# Designing an antibody against a GIY-YIG domain protein

The target is a GIY-YIG domain-containing protein, and the sequence used here may be just one domain of it: MFYVYVLKCRDDSLYTGYTNDIKKRLKMHNDGKASKYTRSRRPVKLIAQWPFKNKSEAMKHEIKFKALPRKEKIKSIERCF

The binder is an antibody Fv, a pair of heavy and light variable domains, which starts as: VH: QVQLQESGPGLVKPSETLSLTCTVSGFSIELSDWHWVRQAPGKGLEWLGVIGLLGHPFYNTPFTSRLTISVDTSKNQFSLKLSSVTAADTAVYYCARQIVNRFNHWGQGTLVTVSS VL: EIVLTQSPDFQSVTPKEKVTITCRASQSVLDQLHWYQQKPDQSPKLLIKHPDAPNSGIPSRFSGSGSGTDFTLTINSLEAEDAATYYCQQTLETPRTFGQGTKLEIK

The two are predicted to dock like this:
């Protein structure tokens, strides 16, 4: 099982990635051990994820989601935090 | 404001296909994750599956062989088809919109009875 | 699959009492735990999210707490309108799962 996931960073920016272990990956982000981008923008919150049976499908979805304009990404998650 | 409304037949014969539609108003269906949840009479909530932001469906394991969730963007609707139904599929069916990993908007629910 | 176990299954309560409902996860769900209220013949309504933030328009008598595996919904001064079934839900992993429900009735 693979997940494409979206994090909301402290500065309200979005980070998109993929993983086979959501719990481990989120801990790594908040420990500052996952990505340079999220390390300086902690804490991060999980706001969306999509499951896939294999890595190839997850990577295709990740590419499509990253290509969306920020306004469309924000509409999908609503501004009711 | 976002509103969801389930529609479809309230009675389905055993072995046939249960078919429901959720009509979404106040928001574009392309911009959210959309879920189906059911509740057997007197029982708890059971998650059936989702159709994701980019049209990717995912089904709960017991339903993978019988369940199809699809989107019709031109009608701003998503639908559920559950094949080979039995009395165990009698339930109230809800559609729901996911926002930030929780279900903020729910339809009113529609009872589907599986009976001969 | 992550199993959520609520306690109690049922409680008969007097207005103005403090009510506590627990939800225990079979493995850590981090902060990805939410509470729904379902009144008779109605759809569920989002009550508390992540697991301590009230949804918009929720009365201040409702609060949530916890993290990891142990979560609590508290109603600090029960109103008659709070008679409902309460469900916890985890959204960390697929499948999304709900607790079995806690039914509150007014004495």
């Amino acid at each position: 099982m693979f997940y494409v996931y979206v994090l909301k960073c402290r500065d309200d920016s979005l980070y998109t990635g993929y993983t086979n272990d959501i719990k481990k990956r989120l801990k790594m982000h908040n420990d500052g051990k996952a990505s340079k981008y999220t390390r300086s923008r902690r804490p991060v919150k999980l706001i969306a994820q999509w499951p896939f049976k294999n890595k190839s499908e997850a990577m295709k979805h990740e590419i499509k989601f990253k290509a969306l304009p920020r306004k469309e990404k924000i509409k999908s998650i609503e501004r009711c935090f | 404001q976002v509103q969801l409304q389930e529609s479809g037949p309230g009675l389905v014969k055993p072995s046939e296909t249960l078919s429901l539609t959720c009509t979404v108003s106040g928001f574009s269906i392309e911009l959210s994750d959309w879920h189906w949840v059911r509740q057997a009479p007197g029982k708890g909530l059971e998650w059936l599956g989702v159709i994701g932001l980019l049209g990717h469906p995912f089904y709960n394991t017991p339903f993978t062989s019988r369940l199809t969730i699809s989107v019709d963007t031109s009608k701003n609707q998503f639908s559920l088809k559950l094949s080979s139904v039995t009395a165990a599929d009698t339930a109230v069916y809800y559609c729901a919109r996911q926002i930030v990993n929780r279900f903020n908007h729910w339809g009113q629910g529609t009872l589907v009875t599986v009976s001969s | 699959e992550i199993v959520l176990t609520q306690s109690p299954d049922f409680q008969s309560v007097t207005p103005k009492e403090k009510v506590t409902i627990t939800c225990r996860a079979s493995q850590s769900v981090l902060d990805q735990l939410h509470w729904y209220q379902q009144k008779p013949d109605q759809s569920p309504k989002l009550l508390i999210k992540h697991p301590d933030a009230p949804n918009s328009g929720i009365p201040s008598r409702f609060s949530g707490s916890g993290s990891g595996t142990d979560f609590t919904l508290t109603i600090n001064s029960l109103e008659a309108e709070d008679a409902a079934t309460y469900y916890c839900q985890q959204t960390l992993e697929t499948p999304r799962t709900f607790g079995q429900g806690t039914k509150l009735e007014i004495k």

The site centres on a target strand running from L46 to F52. Nearby helices present I22, K23 and L26 to the light chain, and H61, K64, F65, K75 and E78 to the heavy chain. Binder residues always carry the label heavy or light, and unlabelled residues belong to the target. Numbering is sequential along each chain and follows no antibody scheme.

All structures and binding outcomes here come from a computational assessment of predicted interfaces, not from measurement. Each round alters the best design so far, the incumbent, and is judged against it.

Round 1. Heavy V100I lengthens a CDR-H3 valine that rests against I47. Predicted binding is about the same, and the starting design remains the incumbent. The isoleucine also rests on I47, while light T94 loses its packing against Y3. The extra carbon seems to fit without finding anything new to do.

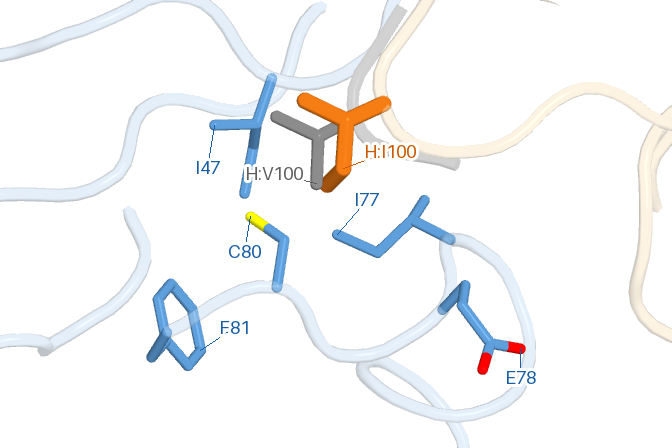
Heavy V100I is shown with the old side chain gray, the new one orange, and target residues including I47, I77 and E78 blue. In every panel, a dashed line is a polar contact in that particular model; the discussion ignores those that don't recur across predictions.

Round 2. Light E93R reverses the charge of a CDR-L3 glutamate that only grazes Y3, K23 and Q49. Computed binding goes down sharply, and the change is dropped. The complex cannot be modelled reliably, so the new contacts are unknown. Repulsion between arginine and the positively charged K23 is one plausible cause.

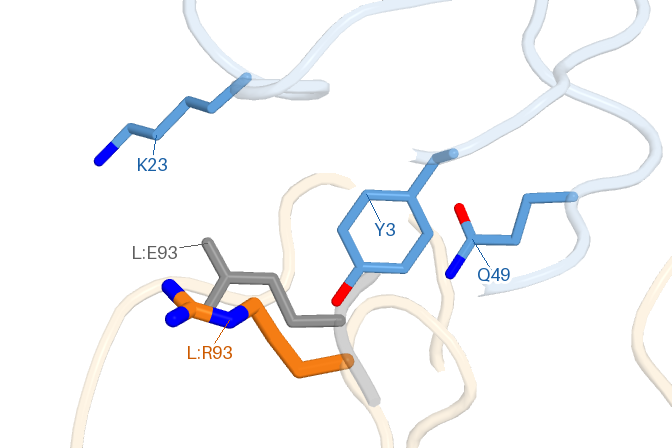
Light E93R appears with target Y3, K23 and Q49.

Round 3. Heavy R102Q comes with light S28R/R96K. In the incumbent, heavy R102 brushes C80, light R96 brushes Q49, and the backbone of light S28 hydrogen-bonds to K23. The combination is predicted to be very damaging and is discarded. Light R28 keeps the backbone bond, and light E93 gains a salt bridge to K23. However, heavy D33 stops packing on W50, light L30 leaves L26, and light Q32 loses its bond to the L46 backbone. Positive charge beside K23 may contribute, but the three changes cannot be separated.

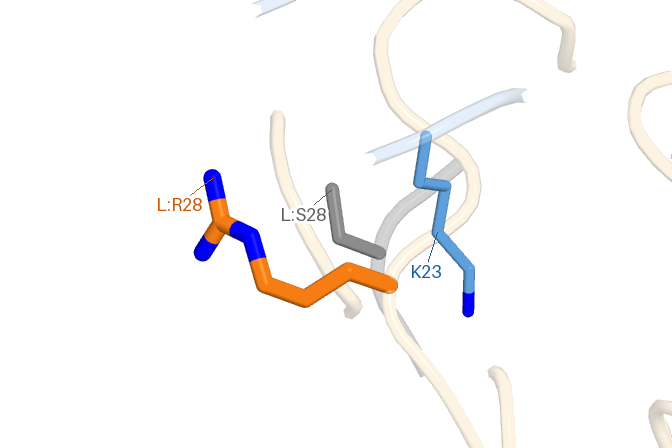
Light S28R is drawn beside target K23.

Round 4. Heavy Q98S/V100L is combined with light S28D. Heavy Q98 has no lasting target contact, heavy V100 lies against I47, and light S28 has its backbone bond to K23. Predicted binding hardly moves, so the incumbent stays. The antibody shifts on the target, with heavy L100 now meeting A48 and F65 and light D28 adding a salt bridge to K23. Heavy D33 and heavy L53 lose their packing on W50, and heavy H56 its bond to P51, so gains and losses may cancel.

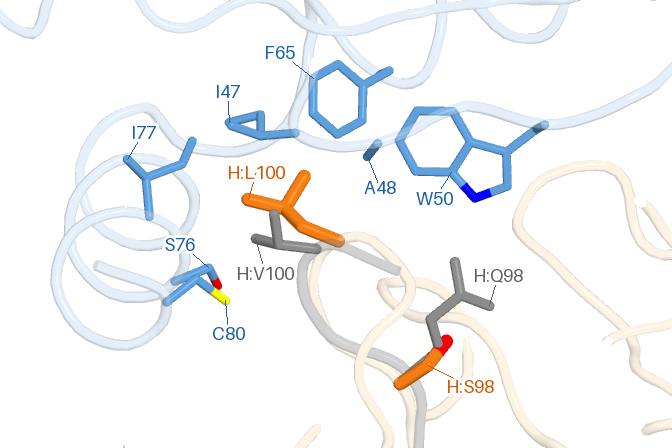
Heavy Q98S/V100L is shown near target I47, A48, W50 and F65, with the old binder overlaid on the new pose.

Round 5. Heavy F27L removes a CDR-H1 aromatic ring that just reaches K75 and E78. The change is predicted to be tolerated, with no real gain, and is not kept. Leucine makes no consistent target contact, which suggests that the ring's glancing contacts contribute little in this design.

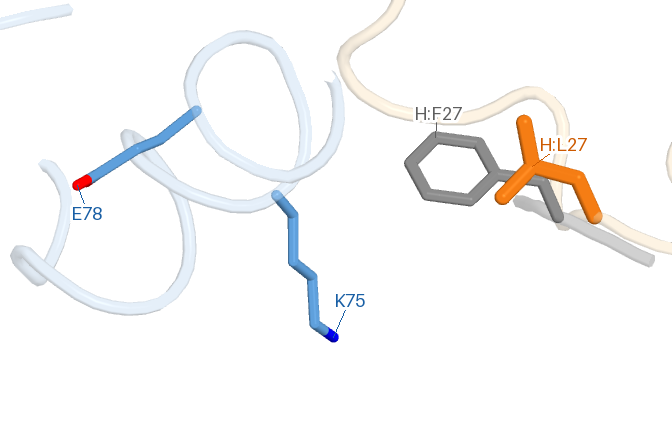
Heavy F27L appears with target K75 and E78.

Round 6. Light K49W puts tryptophan in place of a framework lysine that has no regular contact with the target. Predicted binding is weaker, and lysine stays. Tryptophan finds no steady partner either, and light L30 loses contact with L26. The bulky ring may disturb neighbouring loops, though the contacts offer no direct explanation.

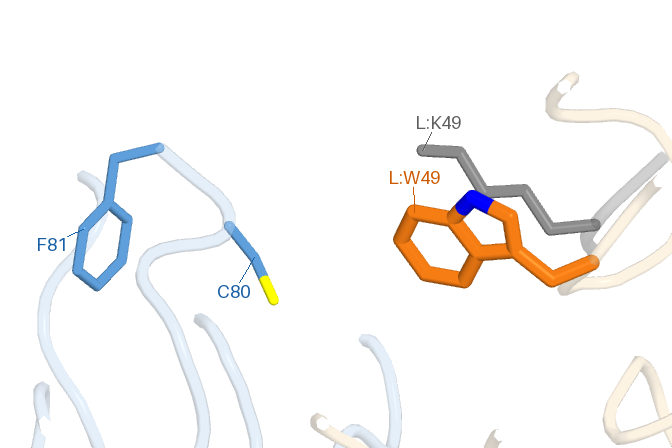
Light K49W is shown with target C80 and F81.

Round 7. Heavy F58V joins light S28N/Q32V. Heavy F58 lies against M1, P51 and F52, light S28 bonds to K23, and light Q32 both packs against L46 and bonds to its backbone. This variant is expected to be a much weaker binder and is set aside. No dependable structure emerges. Valine has neither the ring's broad surface nor glutamine's hydrogen-bonding amide, so either loss could matter, but no single change can be blamed.

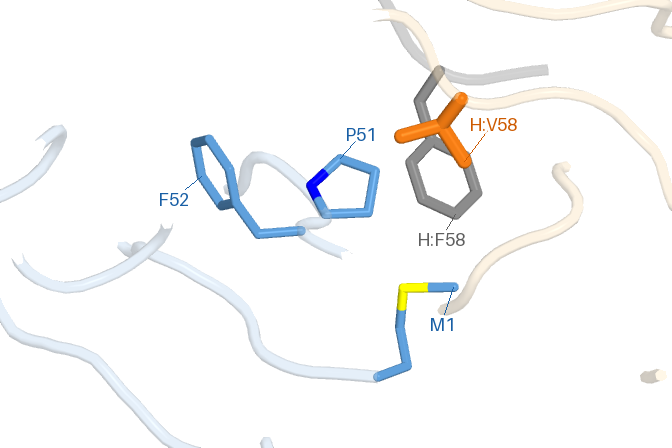
Heavy F58V is drawn with target M1, P51 and F52.

Round 8. Heavy L54F enlarges a CDR-H2 leucine that sits against H61 and K64 on a target helix. Computed binding goes up substantially, making this the new incumbent. Phenylalanine keeps both contacts and adds F65 and L68. Elsewhere, light E93 gains a salt bridge to K23 and light T94 loses packing on Y3. The benefit probably comes from the larger, flat side chain covering more of the helix's nonpolar surface.

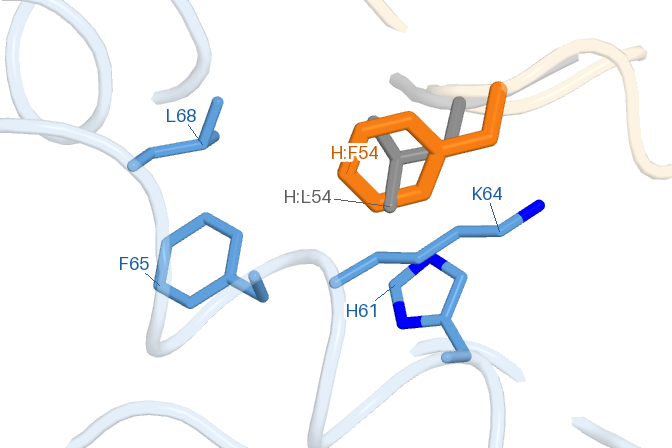
Heavy L54F appears among target H61, K64, F65 and L68.

Round 9. Heavy F27L/H56L is paired with light Q32F. Heavy F27 grazes K75, heavy H56 touches F52 and bonds to the P51 backbone, and light Q32 touches L46 and bonds to its backbone. The set is expected to reduce affinity and is not adopted. Heavy L56 contacts H61 instead, light F32 keeps only the packing on L46, and heavy V100 loses its packing and backbone bond with I77. Replacing two hydrogen-bonding side chains with nonpolar ones is a possible cost, though neither is tested alone.

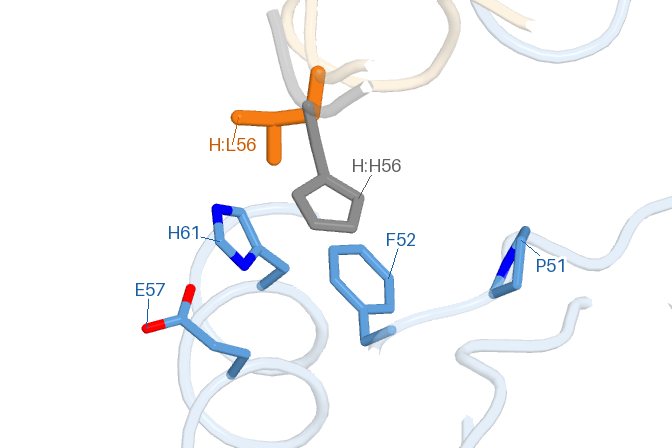
Heavy H56L is shown with target P51, F52, E57 and H61.

Round 10. Light L92F alters a CDR-L3 leucine that nestles against I22 and K23 while its backbone bonds to Q49. Predicted binding is far weaker, so leucine is retained. The ring keeps those contacts and even adds L46, but K23 loses its hydrogen bonds to light Q27 and light S28 and its salt bridge to light E93. The added bulk seems to disrupt a polar network worth more than the extra packing.

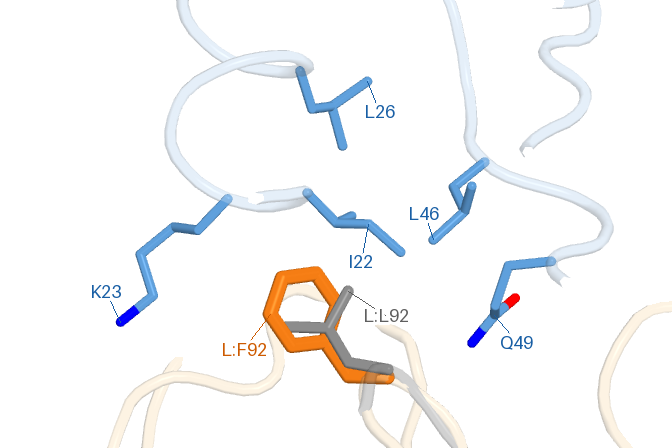
Light L92F is drawn with target I22, K23, L26, L46 and Q49.

Round 11. Heavy F54N substitutes a small polar amide for the ring spanning H61, K64, F65 and L68. Computed binding goes down steeply, and the incumbent holds. Asparagine only skims H61 and K64, while nearby heavy H56 loses its bond to P51 and heavy F58 its contact with F52. Together with round 8, this suggests that the helical patch rewards broad hydrophobic coverage.

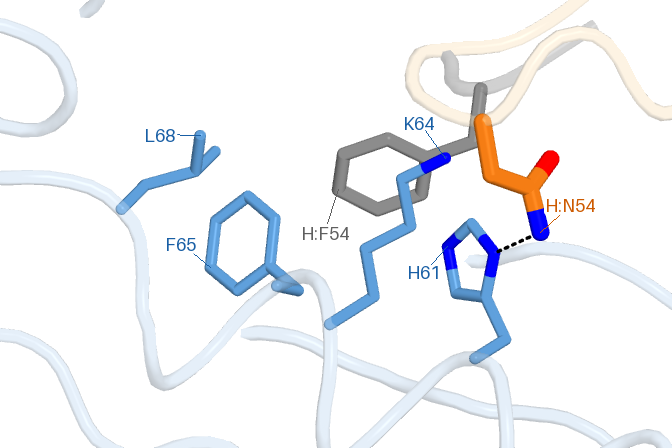
Heavy F54N appears with target H61, K64, F65 and L68.

Round 12. Light L92N replaces the leucine lying against I22 and K23 with a polar residue of similar size. This is predicted to be severely damaging and is rejected. The binding arrangement is too uncertain to read contacts from. With phenylalanine also disfavoured, the position appears to need both hydrophobic character and a leucine-like shape.

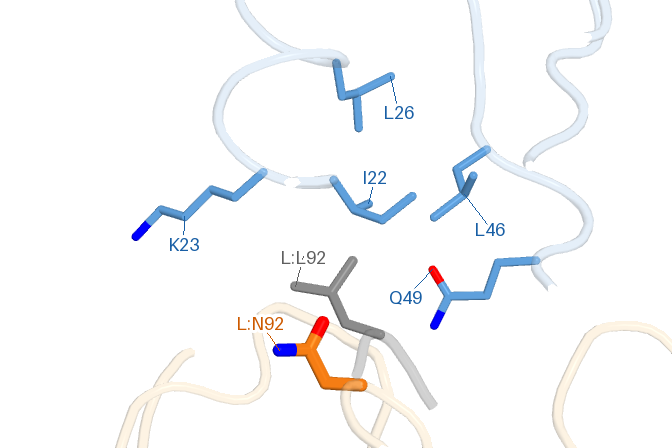
Light L92N is shown near target I22, K23 and Q49.

Round 13. Light T91H introduces a ring at a CDR-L3 threonine whose backbone hydrogen-bonds to Q49. The result is expected to be a weaker binder and is not carried forward. The backbone bond survives, so the contacts do not explain the decline. Histidine may be too large for this part of the loop.

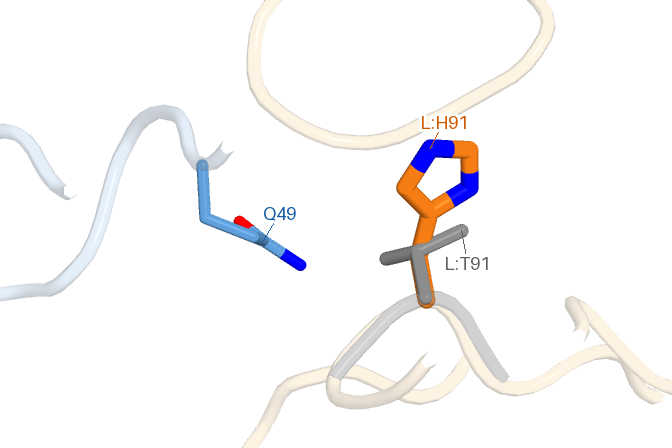
Light T91H is drawn with target Q49.

Round 14. Light T91S removes a methyl group from the same threonine, with its backbone bond to Q49. Predicted binding is stronger, and light S91 joins heavy F54 in the incumbent. The bond again persists, and the only gain is elsewhere, between heavy L31 and E72. A smaller side chain may let the loop settle more comfortably, which would fit round 13, but the local contacts do not show why.

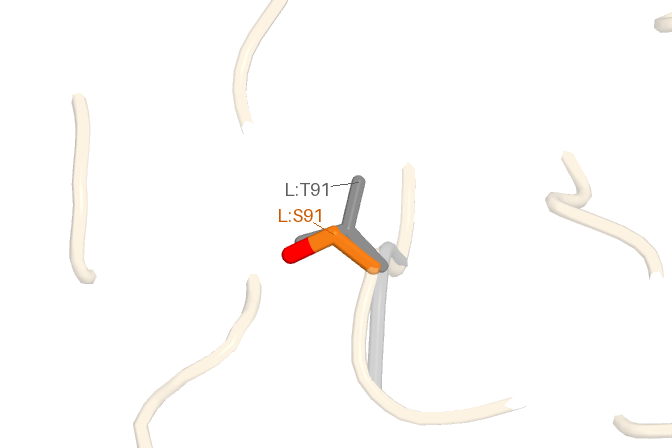
Light T91S is shown with no target residue close enough to be drawn.

Round 15. Light L30D places a negative charge where a CDR-L1 leucine leans on K23 and L26. Computed binding is essentially level, leaving the incumbent in place. Aspartate still touches L26 but forms no salt bridge with K23, and light S28 loses its bond to that lysine. Opposite charges do not necessarily pair just because they are close.

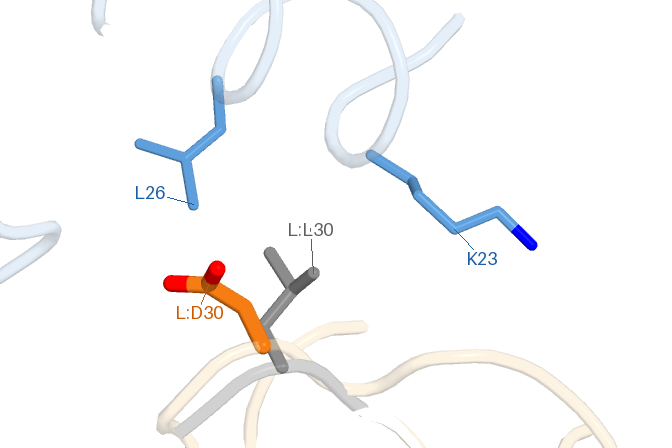
Light L30D appears with target K23 and L26.

Round 16. Heavy I99V/V100I/N101L alters three consecutive CDR-H3 residues. In the incumbent, heavy I99 touches E78 and C80, and heavy N101 hydrogen-bonds to Q49. Heavy V100 contacts I47, I77 and E78 and shares a backbone bond with I77. The trio is expected to enhance affinity and is adopted. Heavy V99 adds R79, heavy I100 keeps the valine's contacts, and heavy L101 trades the hydrogen bond for packing along L46, I47, A48 and Q49. Wider nonpolar contact may outweigh the bonds lost here and at heavy H56 and light Q32. Heavy V100I alone is neutral in round 1, which hints at the other two changes, but that comparison uses an earlier design and neither is isolated.

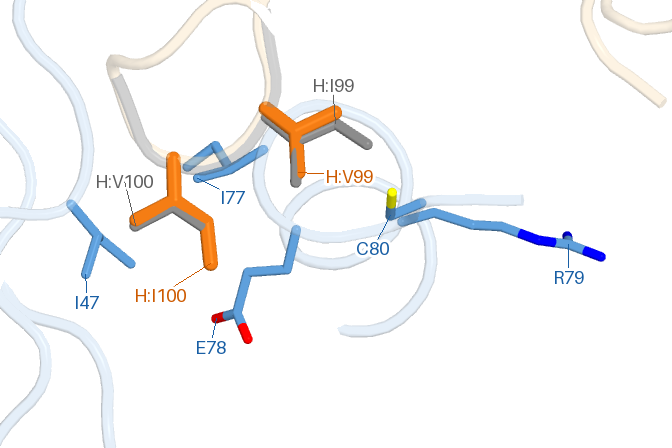
Heavy I99V/V100I is drawn with target I47, I77, E78, R79 and C80.

The best design overall carries heavy L54F/I99V/V100I/N101L and light T91S. Its interface is modelled with confidence, and its predicted binding is far stronger than that of the starting design.

Its sequence is: VH: QVQLQESGPGLVKPSETLSLTCTVSGFSIELSDWHWVRQAPGKGLEWLGVIGLFGHPFYNTPFTSRLTISVDTSKNQFSLKLSSVTAADTAVYYCARQVILRFNHWGQGTLVTVSS VL: EIVLTQSPDFQSVTPKEKVTITCRASQSVLDQLHWYQQKPDQSPKLLIKHPDAPNSGIPSRFSGSGSGTDFTLTINSLEAEDAATYYCQQSLETPRTFGQGTKLEIK

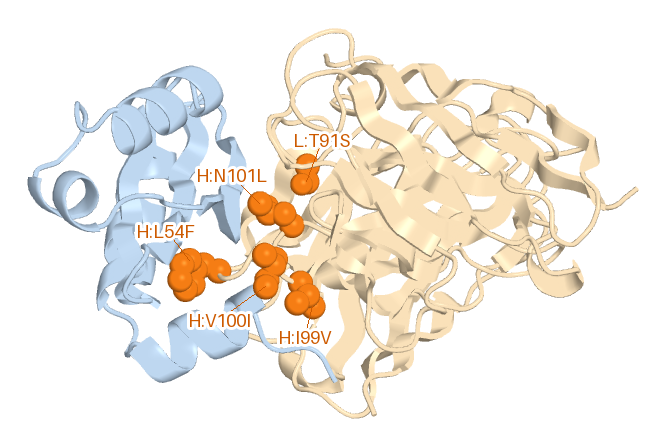
The whole final complex is shown with the target pale blue, the binder pale orange, and side chains that differ from the start as orange spheres.

Against this target, the predictions favour hydrophobic coverage by the heavy chain. The clearest preference is for phenylalanine at heavy 54, spanning H61, K64, F65 and L68. Aliphatic side chains at heavy 99 to 101, favoured as a group, cover L46 to Q49 and I77 to C80. Heavy D33, heavy L53, heavy H56 and heavy F58 hold the stretch from W50 to F52, although their separate contributions are untested.

In the light chain, the predictions favour a careful fit: a small serine at light 91, leucine at light 92, and intact polar contacts around K23. They argue against a small polar residue at heavy 54, asparagine or phenylalanine at light 92, bulky rings at light 49 or light 91, and arginine at light 93, beside the target's K23.